Mutating a minibinder against a fungal CCL2-like lectin

The target is a CCL2-like lectin domain-containing protein from Agaricomycetes, possibly just one domain of it. The binding site consists mostly of loops, with a little strand.

Target sequence: MPVSTHPTHHHTHTLKNPKEMSKPAPGTYKIINRVLSVNDKRLAITANAEGKAATVTEESSSNTAQQWVIADFDSNTQSMAPIARPSLQAAWGSGFMTVLPAHSYVWTIRETDAGVTIQDGGRTVFWGLANASENSQVTIGAGTSDVQQKWVLMRVA

Starting minibinder, 89 residues: MRLTYDPEDYLAQARRAAPDRSEEELRAAGEEVVRRIEESFDATGERAASGEVGELEFHAAYDEEEDVVRVSMHRPGSANHIYVFLREV

Modelled complex:
Amino acid sequence: MPVSTHPTHHHTHTLKNPKEMSKPAPGTYKIINRVLSVNDKRLAITANAEGKAATVTEESSSNTAQQWVIADFDSNTQSMAPIARPSLQAAWGSGFMTVLPAHSYVWTIRETDAGVTIQDGGRTVFWGLANASENSQVTIGAGTSDVQQKWVLMRVA
Amino acid sequence: MRLTYDPEDYLAQARRAAPDRSEEELRAAGEEVVRRIEESFDATGERAASGEVGELEFHAAYDEEEDVVRVSMHRPGSANHIYVFLREV
Repeated sequence: MPVSTHPTHHHTHTLKNPKEMSKPAPGTYKIINRVLSVNDKRLAITANAEGKAATVTEESSSNTAQQWVIADFDSNTQSMAPIARPSLQAAWGSGFMTVLPAHSYVWTIRETDAGVTIQDGGRTVFWGLANASENSQVTIGAGTSDVQQKWVLMRVA
Repeated sequence: MRLTYDPEDYLAQARRAAPDRSEEELRAAGEEVVRRIEESFDATGERAASGEVGELEFHAAYDEEEDVVRVSMHRPGSANHIYVFLREV
């Protein structure tokens, strides 16, 4: 008998259910939409001026405005800050993710089988894109079946 | 559809989110938010709703796993959010 209890060829019973979704480890990340642009480019969340909605732009290793520090706020929620402006945070503007002075703004960030979701602290809405296009604003809105509300976290540091 | 919530749990959070408002105003806002959610669910057939009551922006989404409607409310730009659960009566 193998040391393992079952051969791997017929692990039909072991499909993992997405039940307890993991949160990201603290670190610096790029946040890339699961949908590519019409030109097949990765779209990364980009910090703009204080008080302005964040947008997505073509992912670039040289664009530090695409880098976000994710840290634990409590056991269930995280904070997010643009790396170049640590006194600011990703905050909830009216319908859009907006960069504002830090004030304990929190998000619920979870990995699922379809990608990462980013929700408010009450898990009522989702970050997404209305259009997978350069300079589209990051929306905060009701959940949909669209993959435009799913993200990939690329760890930078 | 009729939805109910814990008004004292809501009010405790609402006092932190809008300390400049009276208890009467806050209770009225909570009741109006629930009414707007009920109306939206009935009118659209969707299990999500959003809107504003006074300066409070609200969002509601049905959570199938917990069989509750999750509601968040906040003033634009505020970090002091109100989170409540609604249940069908």

The starting binder lays three strands and a loop against a patch that includes the target's Trp92, His103, Tyr105 and Gly121 to Val125. Each design is made from the best one so far, called the template, and compared with it. All structures, and all verdicts on whether binding rises, falls or holds, are computed rather than measured. Mutations are always in the binder.

After His81Phe, how well does this binder bind? Probably about as well as before. Loop residue 81 rests against the target's Trp92 with either ring, so a more hydrophobic side chain seems to add little by itself. The template stays as it is.

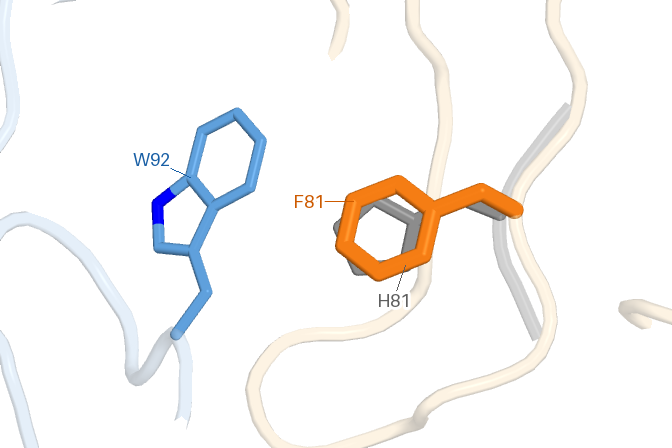
His81Phe near target Trp92, with the old binder laid onto the new pose; in close-ups the old side chain is gray, the new one orange and the target blue. Each close-up shows one of several predicted models, with close polar atoms joined by dashes; the text counts only contacts that most of the models share.

What would you expect Arg70Ser to do to the strength of binding? Probably weaken it greatly. Arg70, on strand 3, lies against the target's Arg123 despite their shared positive charge. Serine removes that repulsion, yet no reliable pose emerges. Two arginines can stack, and their contact may be worth more than it costs. Arg70 stays.

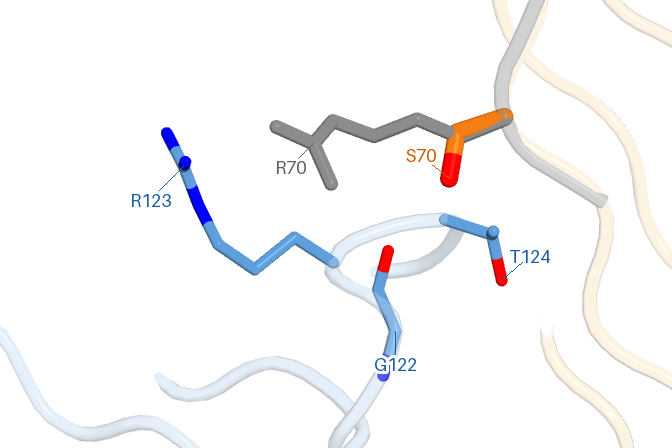
Arg70Ser, laid onto the template's pose, near target Gly122, Arg123 and Thr124.

What happens to binding with Glu57Gln and Ala61Glu together? It likely drops sharply, and the pair is discarded. Both are on strand 2, where Glu57 only grazes the target's Trp92 to Gly95 and Ala61 touches its Thr124. The variant has no convincing placement. Glutamate may crowd Thr124, but either mutation could be responsible.

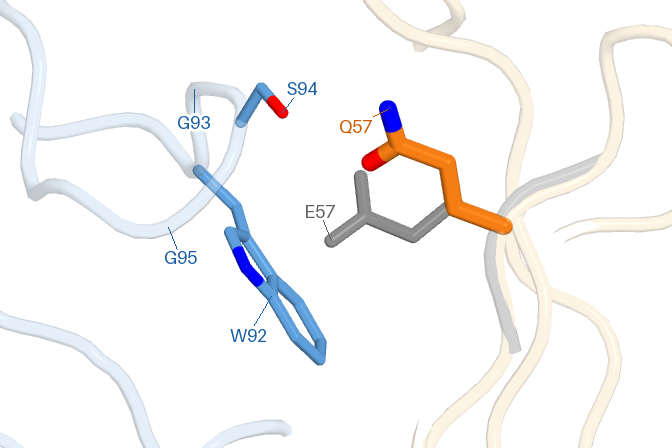
Glu57Gln, laid onto the template's pose, near target Trp92 to Gly95.

How well does the binder do after His74Trp? It probably binds far less well. His74, on strand 3, sits against the target's Trp92. Tryptophan offers more aromatic surface, but the docking becomes uncertain, suggesting too little room for a double ring. His74 is retained.

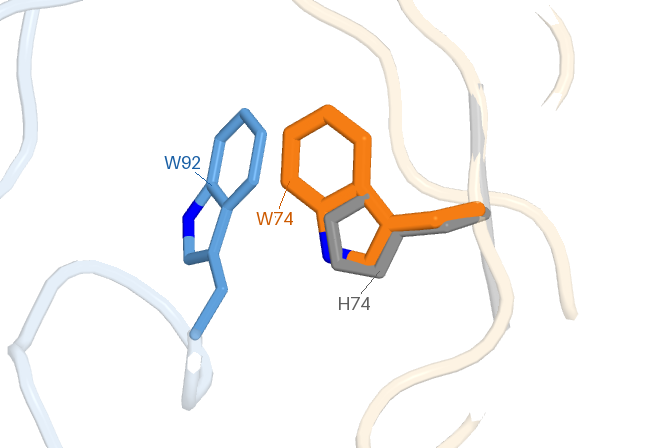
His74Trp, laid onto the template's pose, near target Trp92.

What should Ala79Gln do to binding, if anything? Probably weaken it. Loop residue Ala79 touches the target's His103 and Tyr105. Glutamine keeps the His103 contact and adds a hydrogen bond to it, but loses Tyr105. The new bond apparently does not pay for replacing a compact methyl group with a flexible polar chain, so alanine stays.

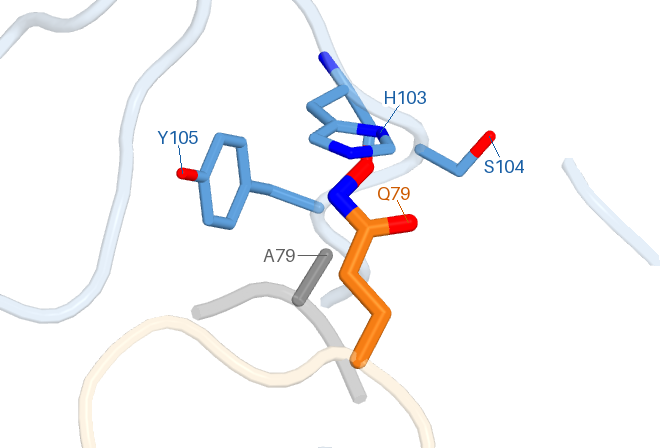
Ala79Gln near target His103, Ser104 and Tyr105.

What happens to binding in the Arg70Gln variant? It likely falls a long way. Glutamine is longer than serine and uncharged, but in place of arginine's contact with the target's Arg123 there is again no dependable pose. Arginine's full reach or its flat guanidinium tip may be needed. The template is unchanged.

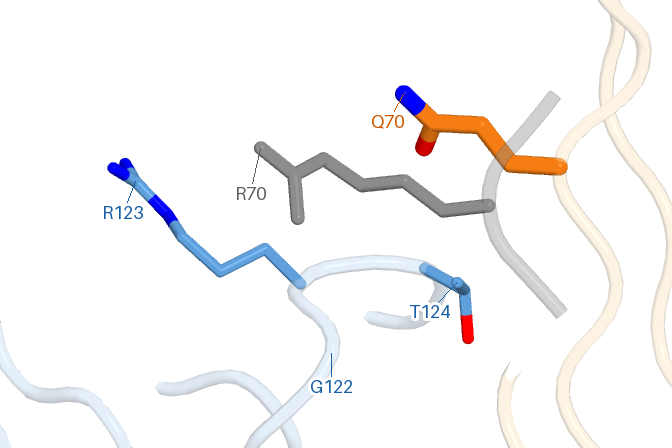
Arg70Gln near target Gly122, Arg123 and Thr124.

After Ser72Phe and Ser78Asn, how well does this binder bind? Probably much less well, and neither is kept. Ser72, on strand 3, touches the target's Thr124 and hydrogen-bonds to it, while loop residue Ser78 just brushes its Tyr105. The variant finds no clear pose. Phenylalanine is bulky and cannot make that bond, making it the likelier cause, though the two are not separated.

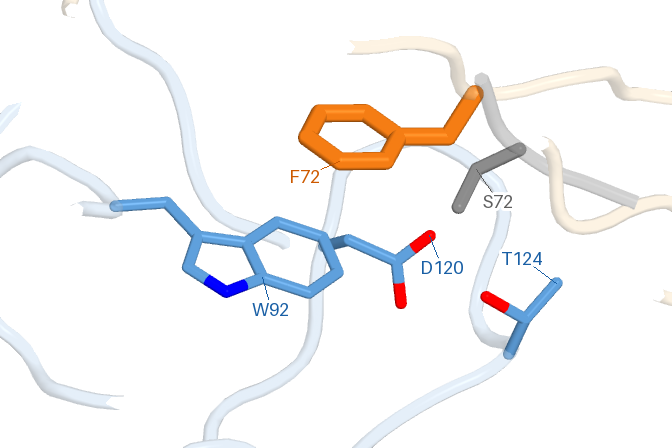
Ser72Phe near target Trp92, Asp120 and Thr124.

What would you expect from His59Met with Ala79Leu? Probably a severe weakening of binding. His59, on strand 2, nestles against the target's Trp92 and Val125, and Ala79 against its His103 and Tyr105. Greasier side chains might seem to suit such neighbors, but the complex can no longer be modelled with confidence. Either may be the wrong shape, and both are dropped.

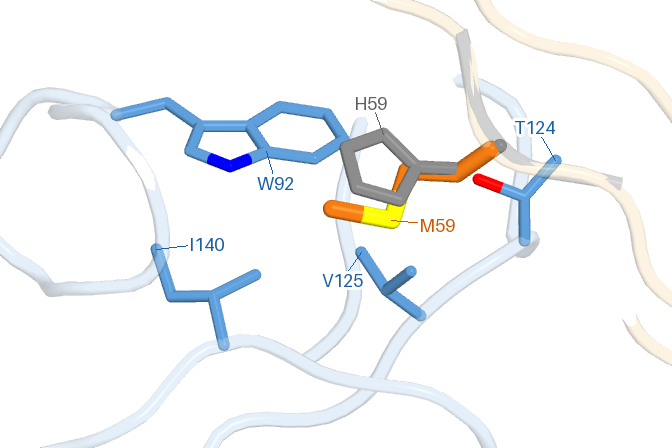
His59Met, laid onto the template's pose, near target Trp92, Thr124 and Val125.

What happens to binding in the His81Tyr variant? It likely goes up a great deal, and this design becomes the template. Tyrosine leans on the target's Trp92 as histidine does. The gains appear elsewhere: binder Glu57 now touches and hydrogen-bonds to target Ser94, and binder Asp63 forms a salt bridge with target Arg123. Tyrosine may seat the whole binder differently, although its own contacts do not explain why it outdoes phenylalanine.

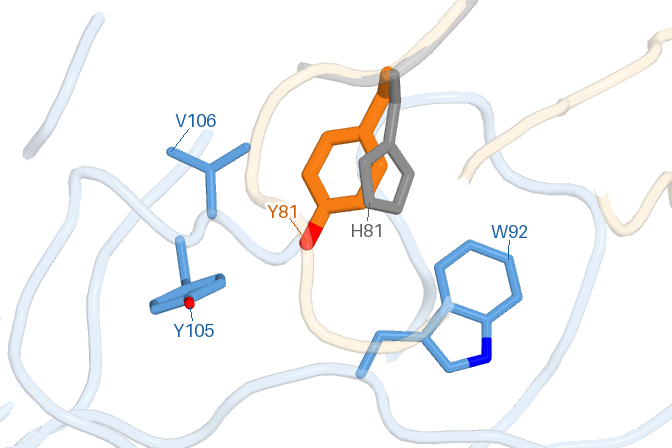
His81Tyr near target Trp92, Tyr105 and Val106.

How well does the binder bind after Ala48Glu? Probably far less well. Ala48, on strand 1, has no lasting contact with the target, yet glutamate here leaves the pose in doubt. The contacts offer no explanation; a larger, charged side chain might disturb the binder's fold or its approach. Ala48 stays.

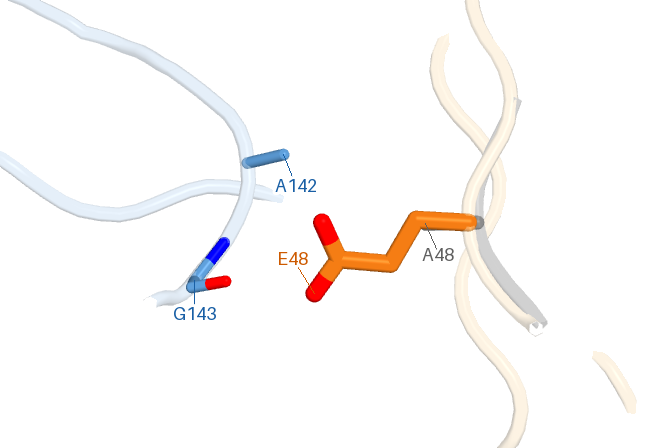
Ala48Glu, laid onto the template's pose, near target Ala142 and Gly143.

What would Ser72His do to the strength of binding? Probably reduce it greatly. In the current template, Ser72 fits against the target's Trp92 and Thr124, hydrogen-bonding to the latter. Histidine can also form hydrogen bonds, but yields no trustworthy pose. Together with the phenylalanine design, this suggests a space too tight for a ring. Serine is kept.

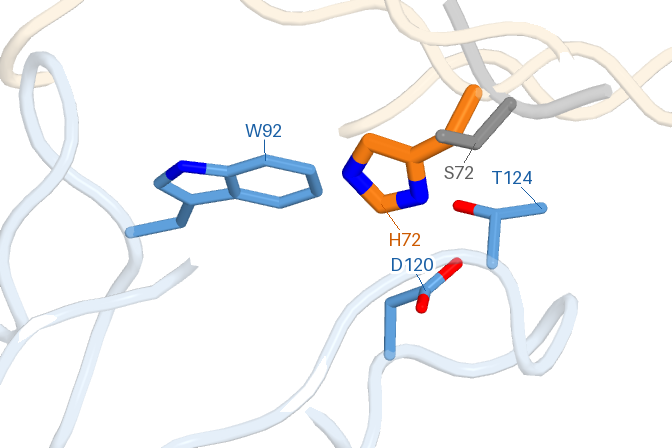
Ser72His near target Trp92, Asp120 and Thr124.

What happens to binding with Arg70His? It likely goes down steeply. Histidine offers a flat group that could in principle stack on the target's Arg123 as Arg70 may, but it is much shorter and the pose is unresolved. Serine, glutamine and histidine all point to reach mattering more than relief from like charges. Arg70 remains.

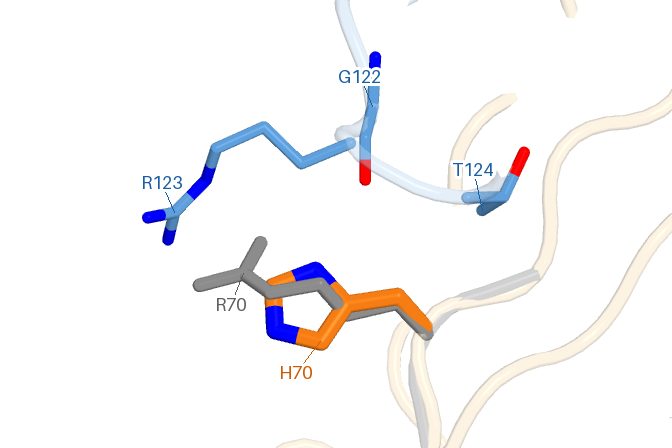
Arg70His, laid onto the template's pose, near target Gly122, Arg123 and Thr124.

After Tyr83His, how well does this binder bind? Probably much less well. Tyr83, on strand 4, covers the target's Gly121 and Gly122 and hydrogen-bonds to the Gly121 backbone. Histidine still touches both glycines but loses that bond, presumably because it is shorter. Binder Ser72 gains a hydrogen bond to target Asp120, while the salt bridge from binder Asp63 to target Arg123 disappears. Tyrosine stays.

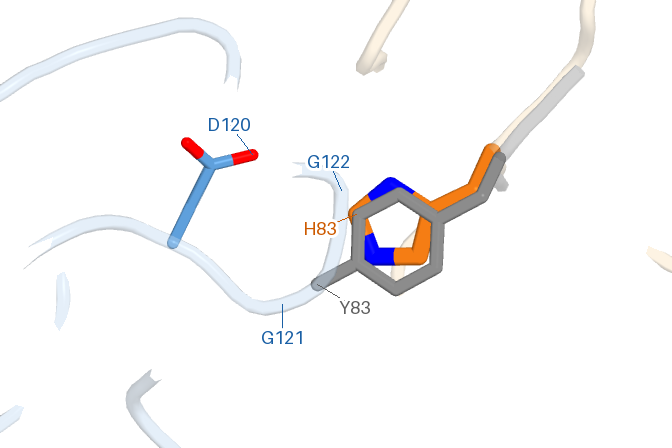
Tyr83His near target Asp120, Gly121 and Gly122.

What would you expect Pro76Thr to do to binding? Probably weaken it badly. Loop residue Pro76 lies against the target's Gly93 and Ser94, and with threonine there is no credible docking. Proline may both supply a snug nonpolar surface and hold the binder's loop in shape. It is retained.

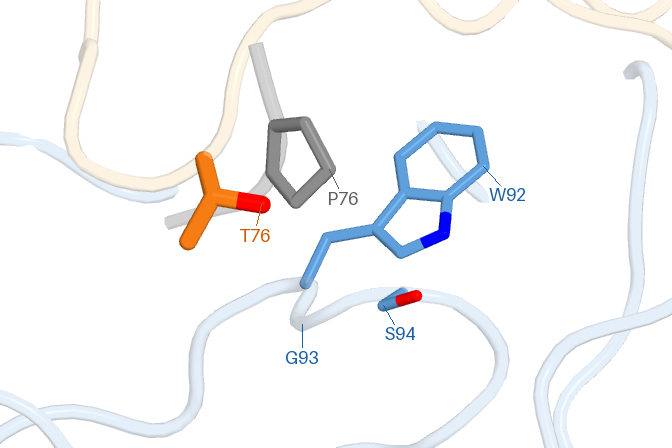
Pro76Thr near target Trp92, Gly93 and Ser94.

What happens to binding in the Phe58Trp variant? It likely goes up, making this the new template. Neither ring at this strand 2 position keeps in contact with the target, and binder Glu57 even loses its packing against target Ser94. The contacts therefore do not explain the gain. Tryptophan might support the strand from within the binder.

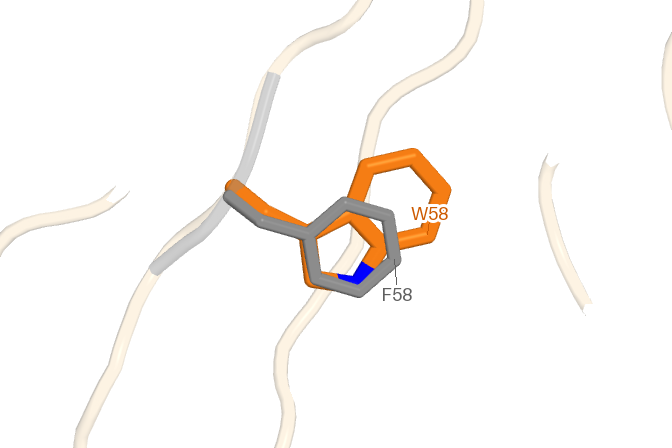
Phe58Trp, with no target residue close enough to be drawn.

After Arg21Leu and Tyr81Val, how well does this binder bind? Probably better than before, and both are carried forward. Loop position 21 makes no regular target contact with either side chain, while valine takes over tyrosine's contact with the target's Trp92. Binder Glu57 settles back against target Ser94, and binder Tyr83 now touches and hydrogen-bonds to target Asp120. Binder Ala61 and Ala79 lose touch with target Thr124 and His103, respectively. Neither mutation can be credited alone, but position 81 apparently need not be aromatic.

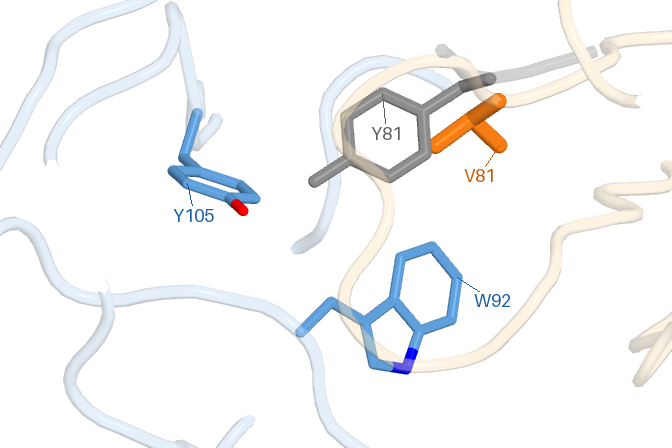
Tyr81Val near target Trp92 and Tyr105.

What should Gly77Ala with Ala79Gln do to binding? Probably weaken it a great deal, so the template stands. With glycine or alanine, the backbone of loop residue 77 hydrogen-bonds to the target's Tyr105 and to the backbone of its Trp92. Gln79 keeps alanine's contact with target Tyr105 and adds one with His103. These contacts do not account for the loss. Ala79Gln alone is unfavorable on the starting template, and alanine at 77 might strain the loop, but their shares are unknown.

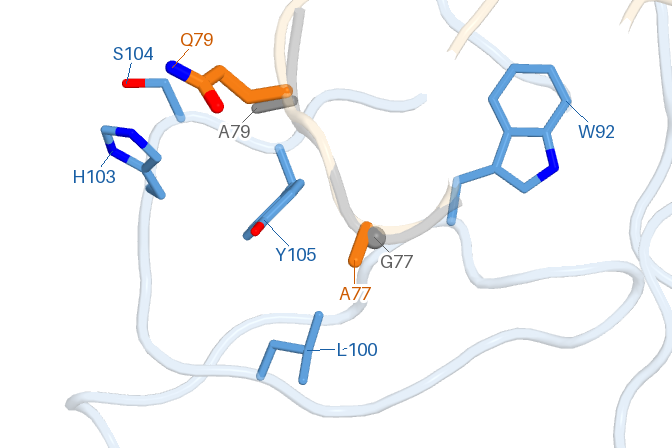
Gly77Ala and Ala79Gln near target Trp92, Leu100, His103 and Tyr105.

The best design overall carries Arg21Leu, Phe58Trp and His81Val, the last reached by way of tyrosine. It is predicted to bind far better than the starting binder, and its modelled interface is confident.

Final sequence: MRLTYDPEDYLAQARRAAPDLSEEELRAAGEEVVRRIEESFDATGERAASGEVGELEWHAAYDEEEDVVRVSMHRPGSANVIYVFLREV

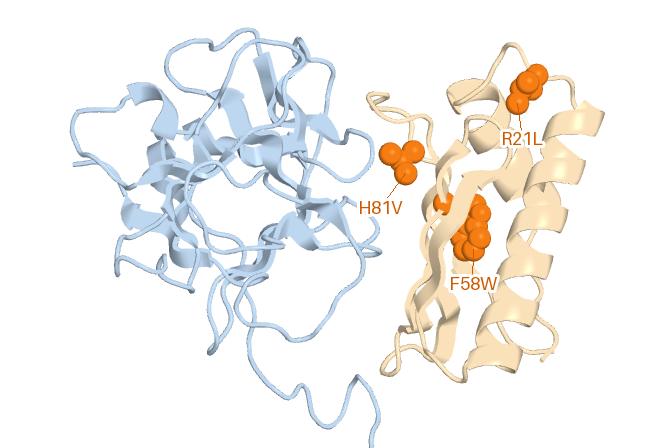
The whole final complex, with the target pale blue, the binder pale orange and side chains that differ from the start as orange spheres.

So what does this target want from a binder? The predictions favor surrounding its Trp92 with closely fitting side chains: histidines at binder positions 59 and 74, serine at 72, which also hydrogen-bonds to target Thr124, and tyrosine or valine at 81. Position 81 accepts the most variety, with valine seen only alongside Leu21. In the binder's loop, they favor Pro76 against target Gly93 and Ser94, Gly77 making backbone hydrogen bonds, and a small Ala79 against target Tyr105. Nearby, binder Glu57 hydrogen-bonds to target Ser94.

Along the target's Asp120 to Arg123 loop, the predictions favor side chains with reach and polar tips. Binder Tyr83 bonds to Asp120 and both glycine backbones, binder Arg70 lies along Arg123 and bonds to the Gly122 backbone, and binder Asp63 supplies the salt bridge to Arg123. Away from the interface, they favor Trp58.

The predictions argue against shortening Arg70 or Tyr83, putting a ring at 72, enlarging His74 or Ala79, swapping Pro76 for threonine, and placing glutamate at 48. Here neither an extra hydrogen bond nor the removal of a like charge guarantees better predicted binding.